A binder for this site on MqsR, a bacterial motility quorum-sensing regulator, has a mixed chemical problem to solve. The surface spans helix, strand and loop, and it sets small polar side chains and exposed backbone beside charged groups and a tryptophan. Covering polar groups strips away their water, a cost that must be repaid through hydrogen bonds and close packing. All structures and binding effects described here are computed, and none has been measured.

The target sequence is: MEKRRAHYDLRAIQAQMSTVAGLRMTVTARHDALRAGVSLQAAVSIIQTLDQTCFYKSMTTHRSHDVWQDVYHGSWRGRMLYIKFQQDATGYFTISFKDI

The starting binder, a nanobody, is: EVQLVESGGGLVQPGGSLRLSCAASGRTDDIQAMGWFRQAPGKGRELVASIHWLTGNTYYPDSVEGRFTISRDNAKRMVYLQMNSLRAEDTAVYYCAAKAVYEDSGPKRYWGQGTQVTVSS

This is the structural model for those sequences.
């Protein structure tokens, strides 16, 4: 499923992700960020800069219709980044962070 | 590192139209978004429109949606605000703003000097 408004409060995500530890990146997201030339500190700065113009879509996975994932288009040195967030019982985490 | 220069403000009658322009210079590769804020006397600055620099996706608060249109010309490094159906409550100083992202800091916001828009009969 997809929808055109964010499922999660971006401010709450940004409050948690104000430090590298707060990013809670998956292994894949971390490797993709570094492959894109984005240090973990830069990833914090990119996420802190996101706003409503960056929002792309919210979606569920094929395997879980109850778990929403919010997708944003970030910017880094003139390149566009695909950034995806999800929540679990312990907080928010970053499940995608890659070049488009 | 980004400089912003607004133009196009002035006096206009209620129901009229006005187009604001903003020229950006400096390190524009770091810009994520540009926008327009306004500040009426005795009030804080409020967002009236923003545009994602790379995608062109726009955002408008409810108070101005439908009357104002933001657009950009990346080749000219310009951002525009078309204001239609102007009302007395739109009277304010309008500021161009840019938001940039850098590796070792949080978001950095740059402001122009402001341009006065006055809506009066």
């Amino acid at each position: 499923m997809e929808k055109r408004r964010a499922h999660y409060d971006l401010r709450a995500i940004q409050a948690q992700m104000s430090t590298v530890a707060g990013l809670r990146m998956t292994v894949t997201a971390r490797h993709d960020a570094l492959r894109a030339g984005v240090s973990l500190q830069a990833a914090v700065s990119i996420i802190q800069t996101l706003d409503q113009t960056c929002f792309y879509k919210s979606m569920t996975t094929h395997r879980s219709h109850d778990v929403w994932q919010d997708v944003y288009h970030g910017s880094w040195r003139g390149r566009m980044l695909y950034i995806k967030f999800q929540q679990d019982a312990t907080g928010y985490f970053t499940i995608s962070f890659k070049d488009i | 590192e980004v400089q912003l220069v607004e133009s196009g403000g002035g006096l206009v009658q209620p129901g009229g139209s006005l187009r604001l322009s903003c020229a950006a210079s400096g390190r524009t590769d770091d810009i994520q978004a540009m926008g327009w804020f306004r500040q009426a006397p005795g009030k804080g600055r409020e967002l009236v429109a923003s545009i994602h620099w790379l995608t062109g996706n726009t955002y408008y608060p409810d108070s101005v949606e439908g009357r104002f249109t933001i657009s950009r010309d990346n080749a000219k490094r310009m951002v525009y605000l078309q204001m239609n159906s102007l009302r007395a409550e739109d009277t304010a100083v309008y500021y161009c703003a840019a938001k940039a992202v850098y590796e070792d800091s949080g978001p950095k916001r740059y402001w122009g000097q402001g341009t006065q828009v006055t809506v009066s009969s």

Residues are numbered sequentially along each chain, without an antibody numbering scheme. Each variant is made from the running best, initially the starting nanobody.

Computational scoring of L54F places it far below the running best. The binder's Leu54, in CDR2, packs against the target's Ser75, Arg79 and Met80. With phenylalanine there, no reliable pose emerges, which suggests that a rigid ring fits poorly where the branched chain sits.

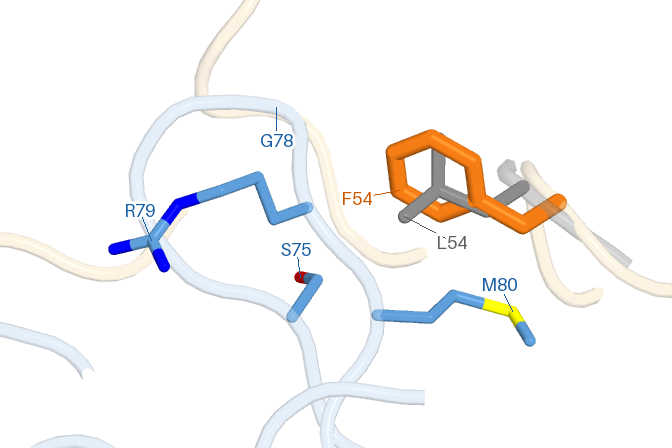
L54F near the target's Ser75, Arg79 and Met80, with the old side chain gray, the new one orange and target residues blue. Only one of the repeated predictions is pictured each time, with dashes for its possible hydrogen bonds; some don't hold up in repeat predictions, and the text doesn't count them.

As for P107Y, the binder is predicted to end up binding much worse. Pro107 in CDR3 rests on the target's helical Gln48 and Thr49, whereas the tyrosine variant cannot be placed with confidence. Proline is compact and restrains its backbone, and either property may matter.

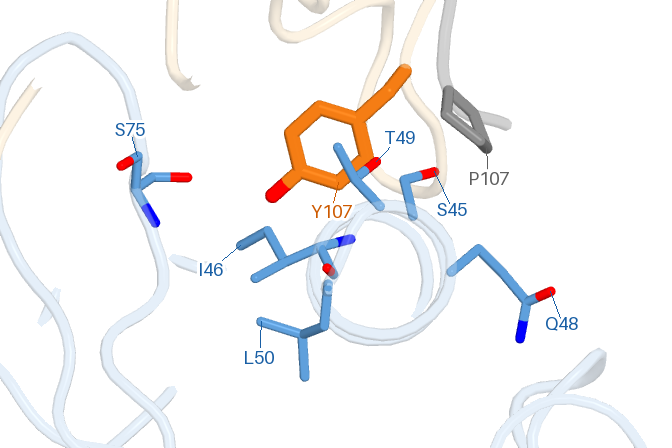
P107Y laid onto the earlier design's pose, near the target's Ser45, Gln48 and Thr49.

The modelled outcome of S105D+P107Y is a strongly destabilized complex. In CDR3, Asp105 keeps serine's backbone hydrogen bond to the target's Ser45 and adds packing on Gln41, while Tyr107 covers Ser45 as well as Gln48 and Thr49. However, the binder's Asn57, Tyr102 and Glu103 lose hydrogen bonds. Extra local contact apparently comes at the expense of the wider fit.

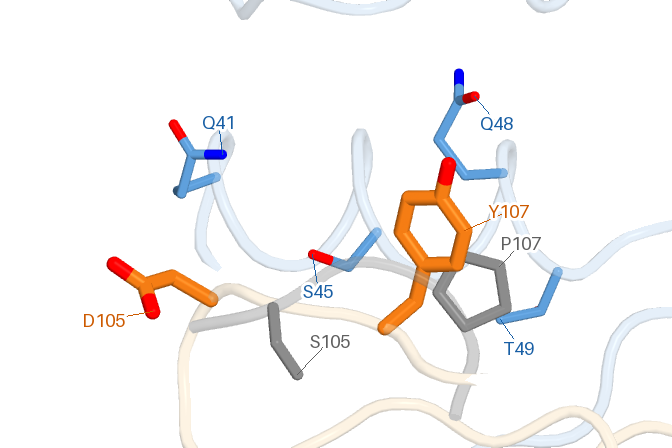
S105D+P107Y beside the target's Gln41, Ser45, Gln48 and Thr49.

The A33Y+L54F mutant is expected to bind far less avidly than the running best. Ala33 in CDR1 only grazes the target's Asp51 and Thr53, and the double mutant has no dependable pose. Since L54F does this alone, the effect of Tyr33 remains unknown.

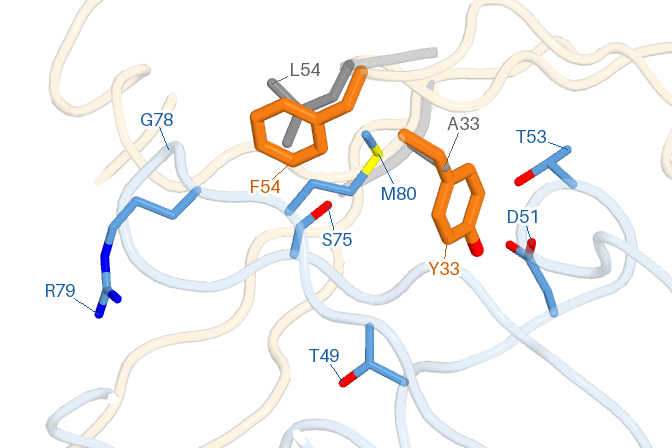
A33Y+L54F laid onto the earlier design's pose, near the target's Asp51, Thr53, Ser75 and Met80.

After I51K, the predicted affinity is lower. Both isoleucine and lysine at this CDR2 position merely brush the target's Thr53, so the contacts offer no explanation. This position usually faces into a nanobody's core, where a charge would be costly.

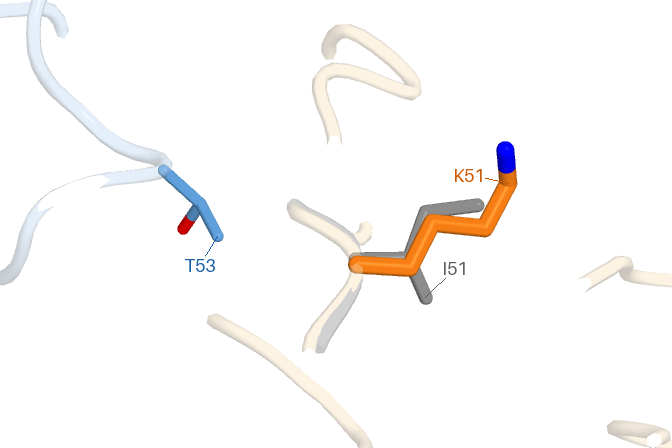
I51K near the target's Thr53.

The computed affinity conferred by I51L trails that of the running best by a wide margin. The marginal contact with the target's Thr53 gives way to an uncertain pose, although leucine is also hydrophobic. Taken with the lysine result, this suggests that isoleucine's particular shape supports CDR2.

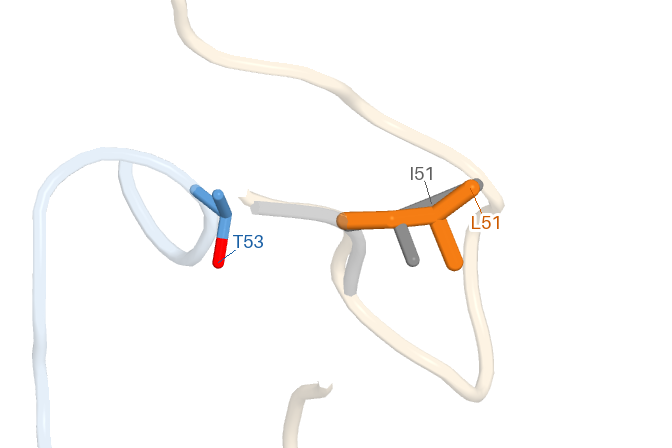
I51L near the target's Thr53.

Scoring of V101I predicts binding far weaker than that of the running best. In CDR3, both side chains pack against the target's Ser45, Ile46, Thr49 and Trp76. Elsewhere, the binder's Gln32 loses its packing on target Ser75, and the binder's Asn57 and Tyr102 lose hydrogen bonds. Valine probably fills the available space, so that an added methylene displaces other contacts.

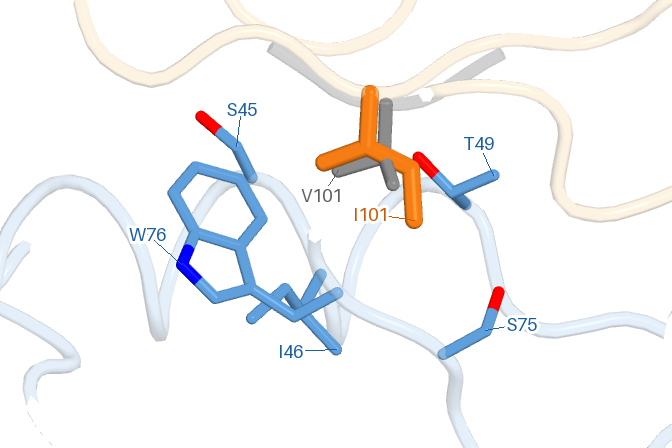
V101I among the target's Ser45, Ile46, Thr49 and Trp76.

As for Y102S+D104Y, the binder ends up binding better in the prediction. In CDR3, Ser102 keeps tyrosine's backbone hydrogen bond to the target's Ser45, and Tyr104 lightly touches that serine, where aspartate had no steady contact. The binder's Gln32 also gains a hydrogen bond to the backbone of target Thr49. Neither mutation can be credited separately, and both are carried forward in the new running best.

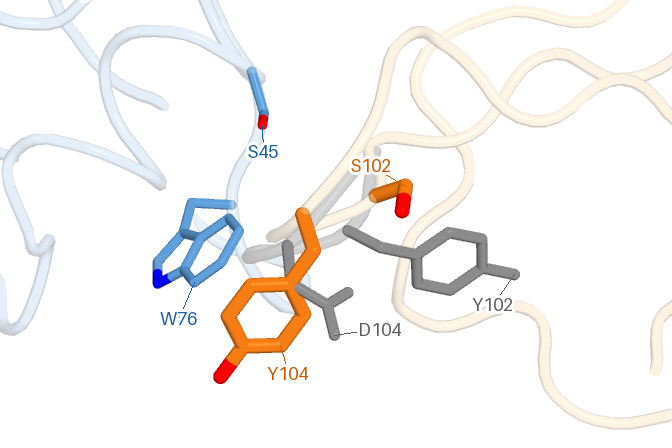
Y102S+D104Y near the target's Ser45 and Trp76.

The predicted outcome of D29L is a complex about as stable as before. This CDR1 residue bonds backbone to backbone with the target's Gly78, an interaction that leucine preserves. New packing on the target's Arg77 and Gly78 brings no clear gain, so Asp29 stays.

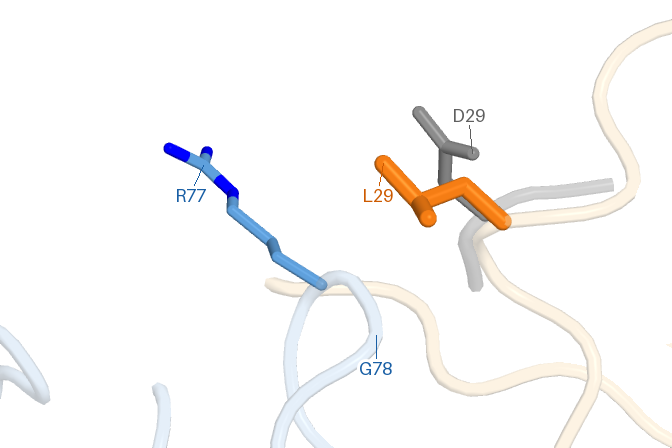
D29L beside the target's Arg77 and Gly78.

The Y59A mutant is expected to bind about as avidly as the running best. Tyr59 in CDR2 packs on the target's Gln52 and hydrogen-bonds to it, while alanine keeps only the packing. The ring and its hydroxyl seem to contribute little, though Tyr59 is retained.

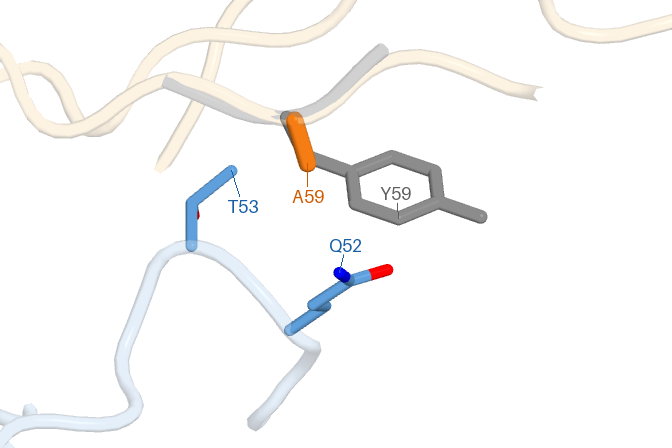
Y59A near the target's Gln52 and Thr53.

After Y59H+P107Y, the modelled affinity is lower. His59 preserves both kinds of contact with the target's Gln52, and Tyr107 packs on Gln48 in addition to Thr49. Contacts shift elsewhere, and the binder's Lys99 loses its salt bridge to target Asp51. The mutations are not separated here, but the earlier variants make Tyr107 the likelier cause.

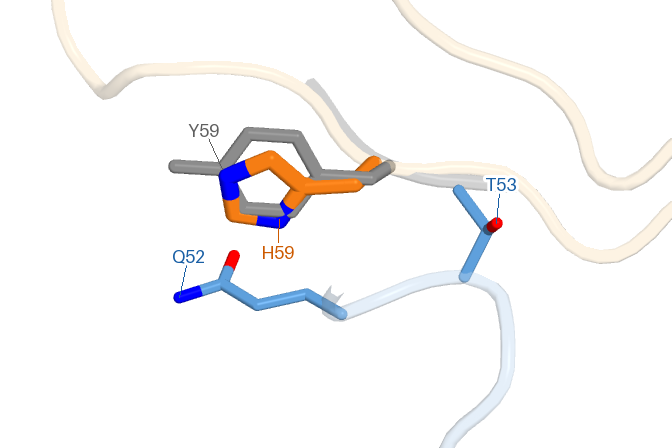
The Y59H mutation near the target's Gln52 and Thr53.

The predicted affinity conferred by D30N+Y104L falls far short of that of the running best. The binder's Asp30, in CDR1, and Tyr104 only skim the target's Arg77 and Ser45, respectively, yet replacing both leaves no trustworthy pose. Such light contacts do not reveal which mutation is responsible.

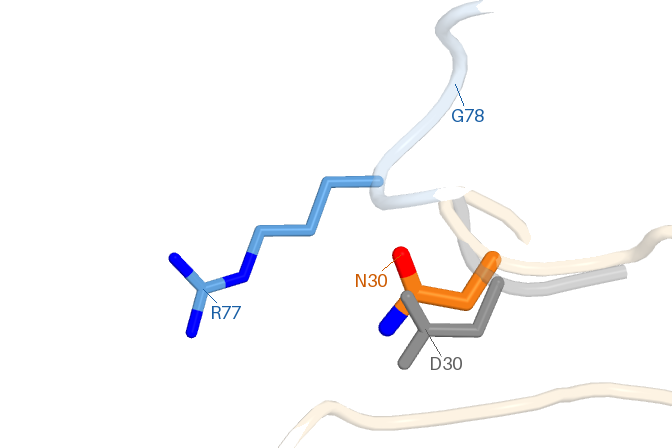
The D30N mutation laid onto the earlier design's pose, near the target's Arg77 and Gly78.

Computational scoring of D30H puts it far below the running best. His30 has no steady target contact, and the binder's Gln32 rearranges, giving up its bond to the backbone of target Thr49 and its packing on Ser75 for other contacts. Both replacements of Asp30 remove a negative charge near the target's Arg77, so electrostatic attraction may matter, as may the shape of CDR1.

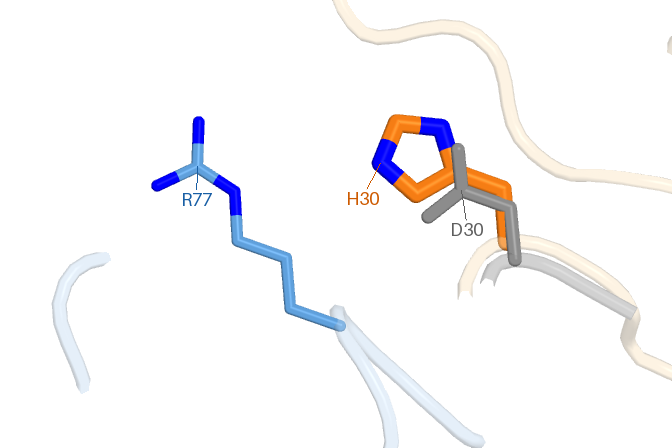
D30H near the target's Arg77.

As for H52N, the binder is predicted to bind about as well as before. His52 in CDR2 packs on the target's Thr53 and Cys54 and hydrogen-bonds to the backbone of His73. Asparagine keeps the Thr53 packing and bonds to that residue's backbone instead. One polar arrangement seems to substitute for another, and His52 stays.

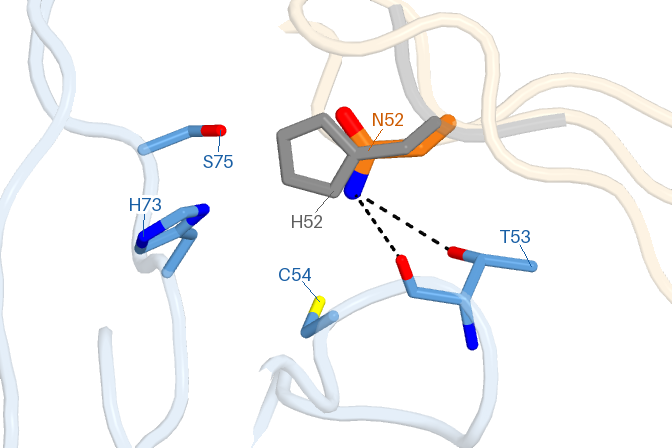
H52N among the target's Thr53, Cys54, His73 and Ser75.

The computed outcome of S102D is a more stable complex. The backbone bond from this position to the target's Ser45 persists, and the carboxylate makes no direct contact. Nearby, the binder's Gly106 replaces Ser105 in bonding to Ser45, and its Pro107 packs on target Gln48. The benefit may therefore come through the conformation of CDR3. Asp102 joins the running best.

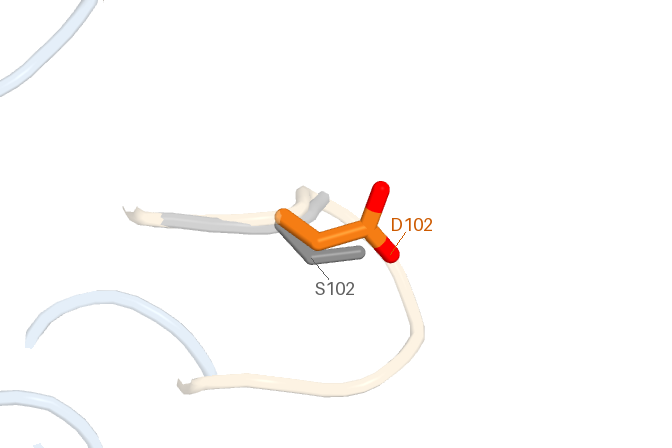
S102D, with no target residue close enough to be drawn.

The A33S mutant is expected to bind more avidly than the running best. Where alanine scarcely reaches the target's Asp51 and Thr53, serine hydrogen-bonds to Asp51. Its hydroxyl plausibly gives the carboxylate a partner while adding very little bulk. Ser33 is carried forward.

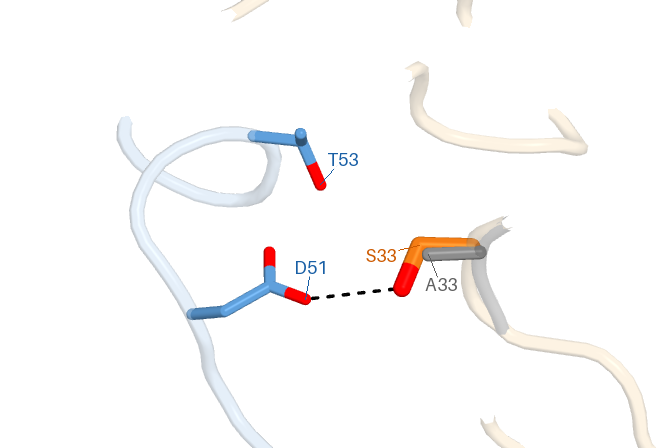
A33S beside the target's Asp51 and Thr53.

After N57S, the predicted affinity is about the same. Asn57 in CDR2 hydrogen-bonds to the backbone of the target's Thr53 and Phe55, whereas the shorter serine makes only a glancing contact with Thr53. These bonds may do little more than repay the cost of displacing water. Asn57 is retained.

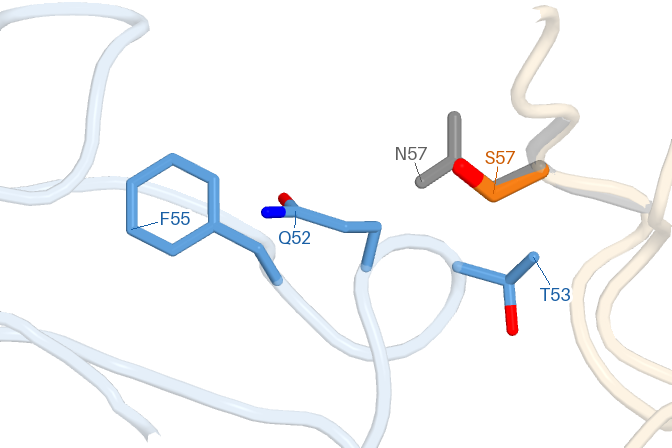
N57S near the target's Gln52, Thr53 and Phe55.

The best design overall carries A33S+Y102D+D104Y. It has a confidently modelled interface and is predicted to bind far better than the starting nanobody.

Its sequence is: EVQLVESGGGLVQPGGSLRLSCAASGRTDDIQSMGWFRQAPGKGRELVASIHWLTGNTYYPDSVEGRFTISRDNAKRMVYLQMNSLRAEDTAVYYCAAKAVDEYSGPKRYWGQGTQVTVSS

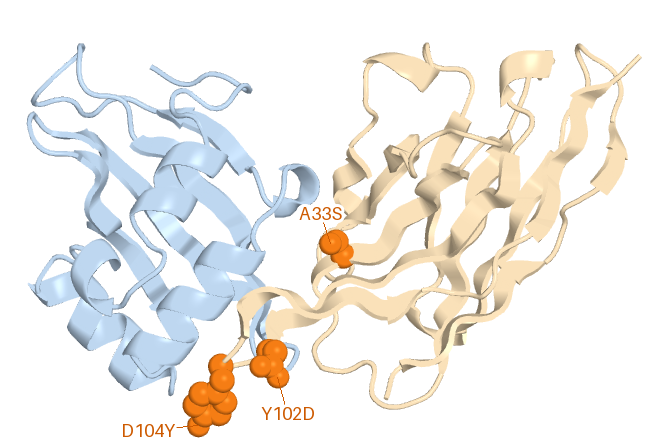
The whole final complex, with the target pale blue, the binder pale orange and the side chains that differ from the start as orange spheres.

For this target, the predictions favor compact side chains where packing is close: the binder's Val101 against the target's helix and Trp76, Pro107 against Gln48 and Thr49, and Leu54 against Arg79 and Met80. Around the target's Asp51, they favor hydrogen-bond donors and a positive charge, supplied by the binder's Gln32, Ser33 and Lys99. Of these, only the serine's benefit is isolated by a variant.

In CDR3, the preferred design has backbone bonds to the target's Ser45, aspartate at position 102 and tyrosine at 104. Its Glu103 packs on the target's Trp76 and forms a salt bridge with Arg77. Binder positions 29, 52, 57 and 59 tolerate the single replacements tried, without clear gain. The predictions argue against added bulk at 54, 101 and 107, and against replacing Ile51 or Asp30, even though those residues hardly meet the target.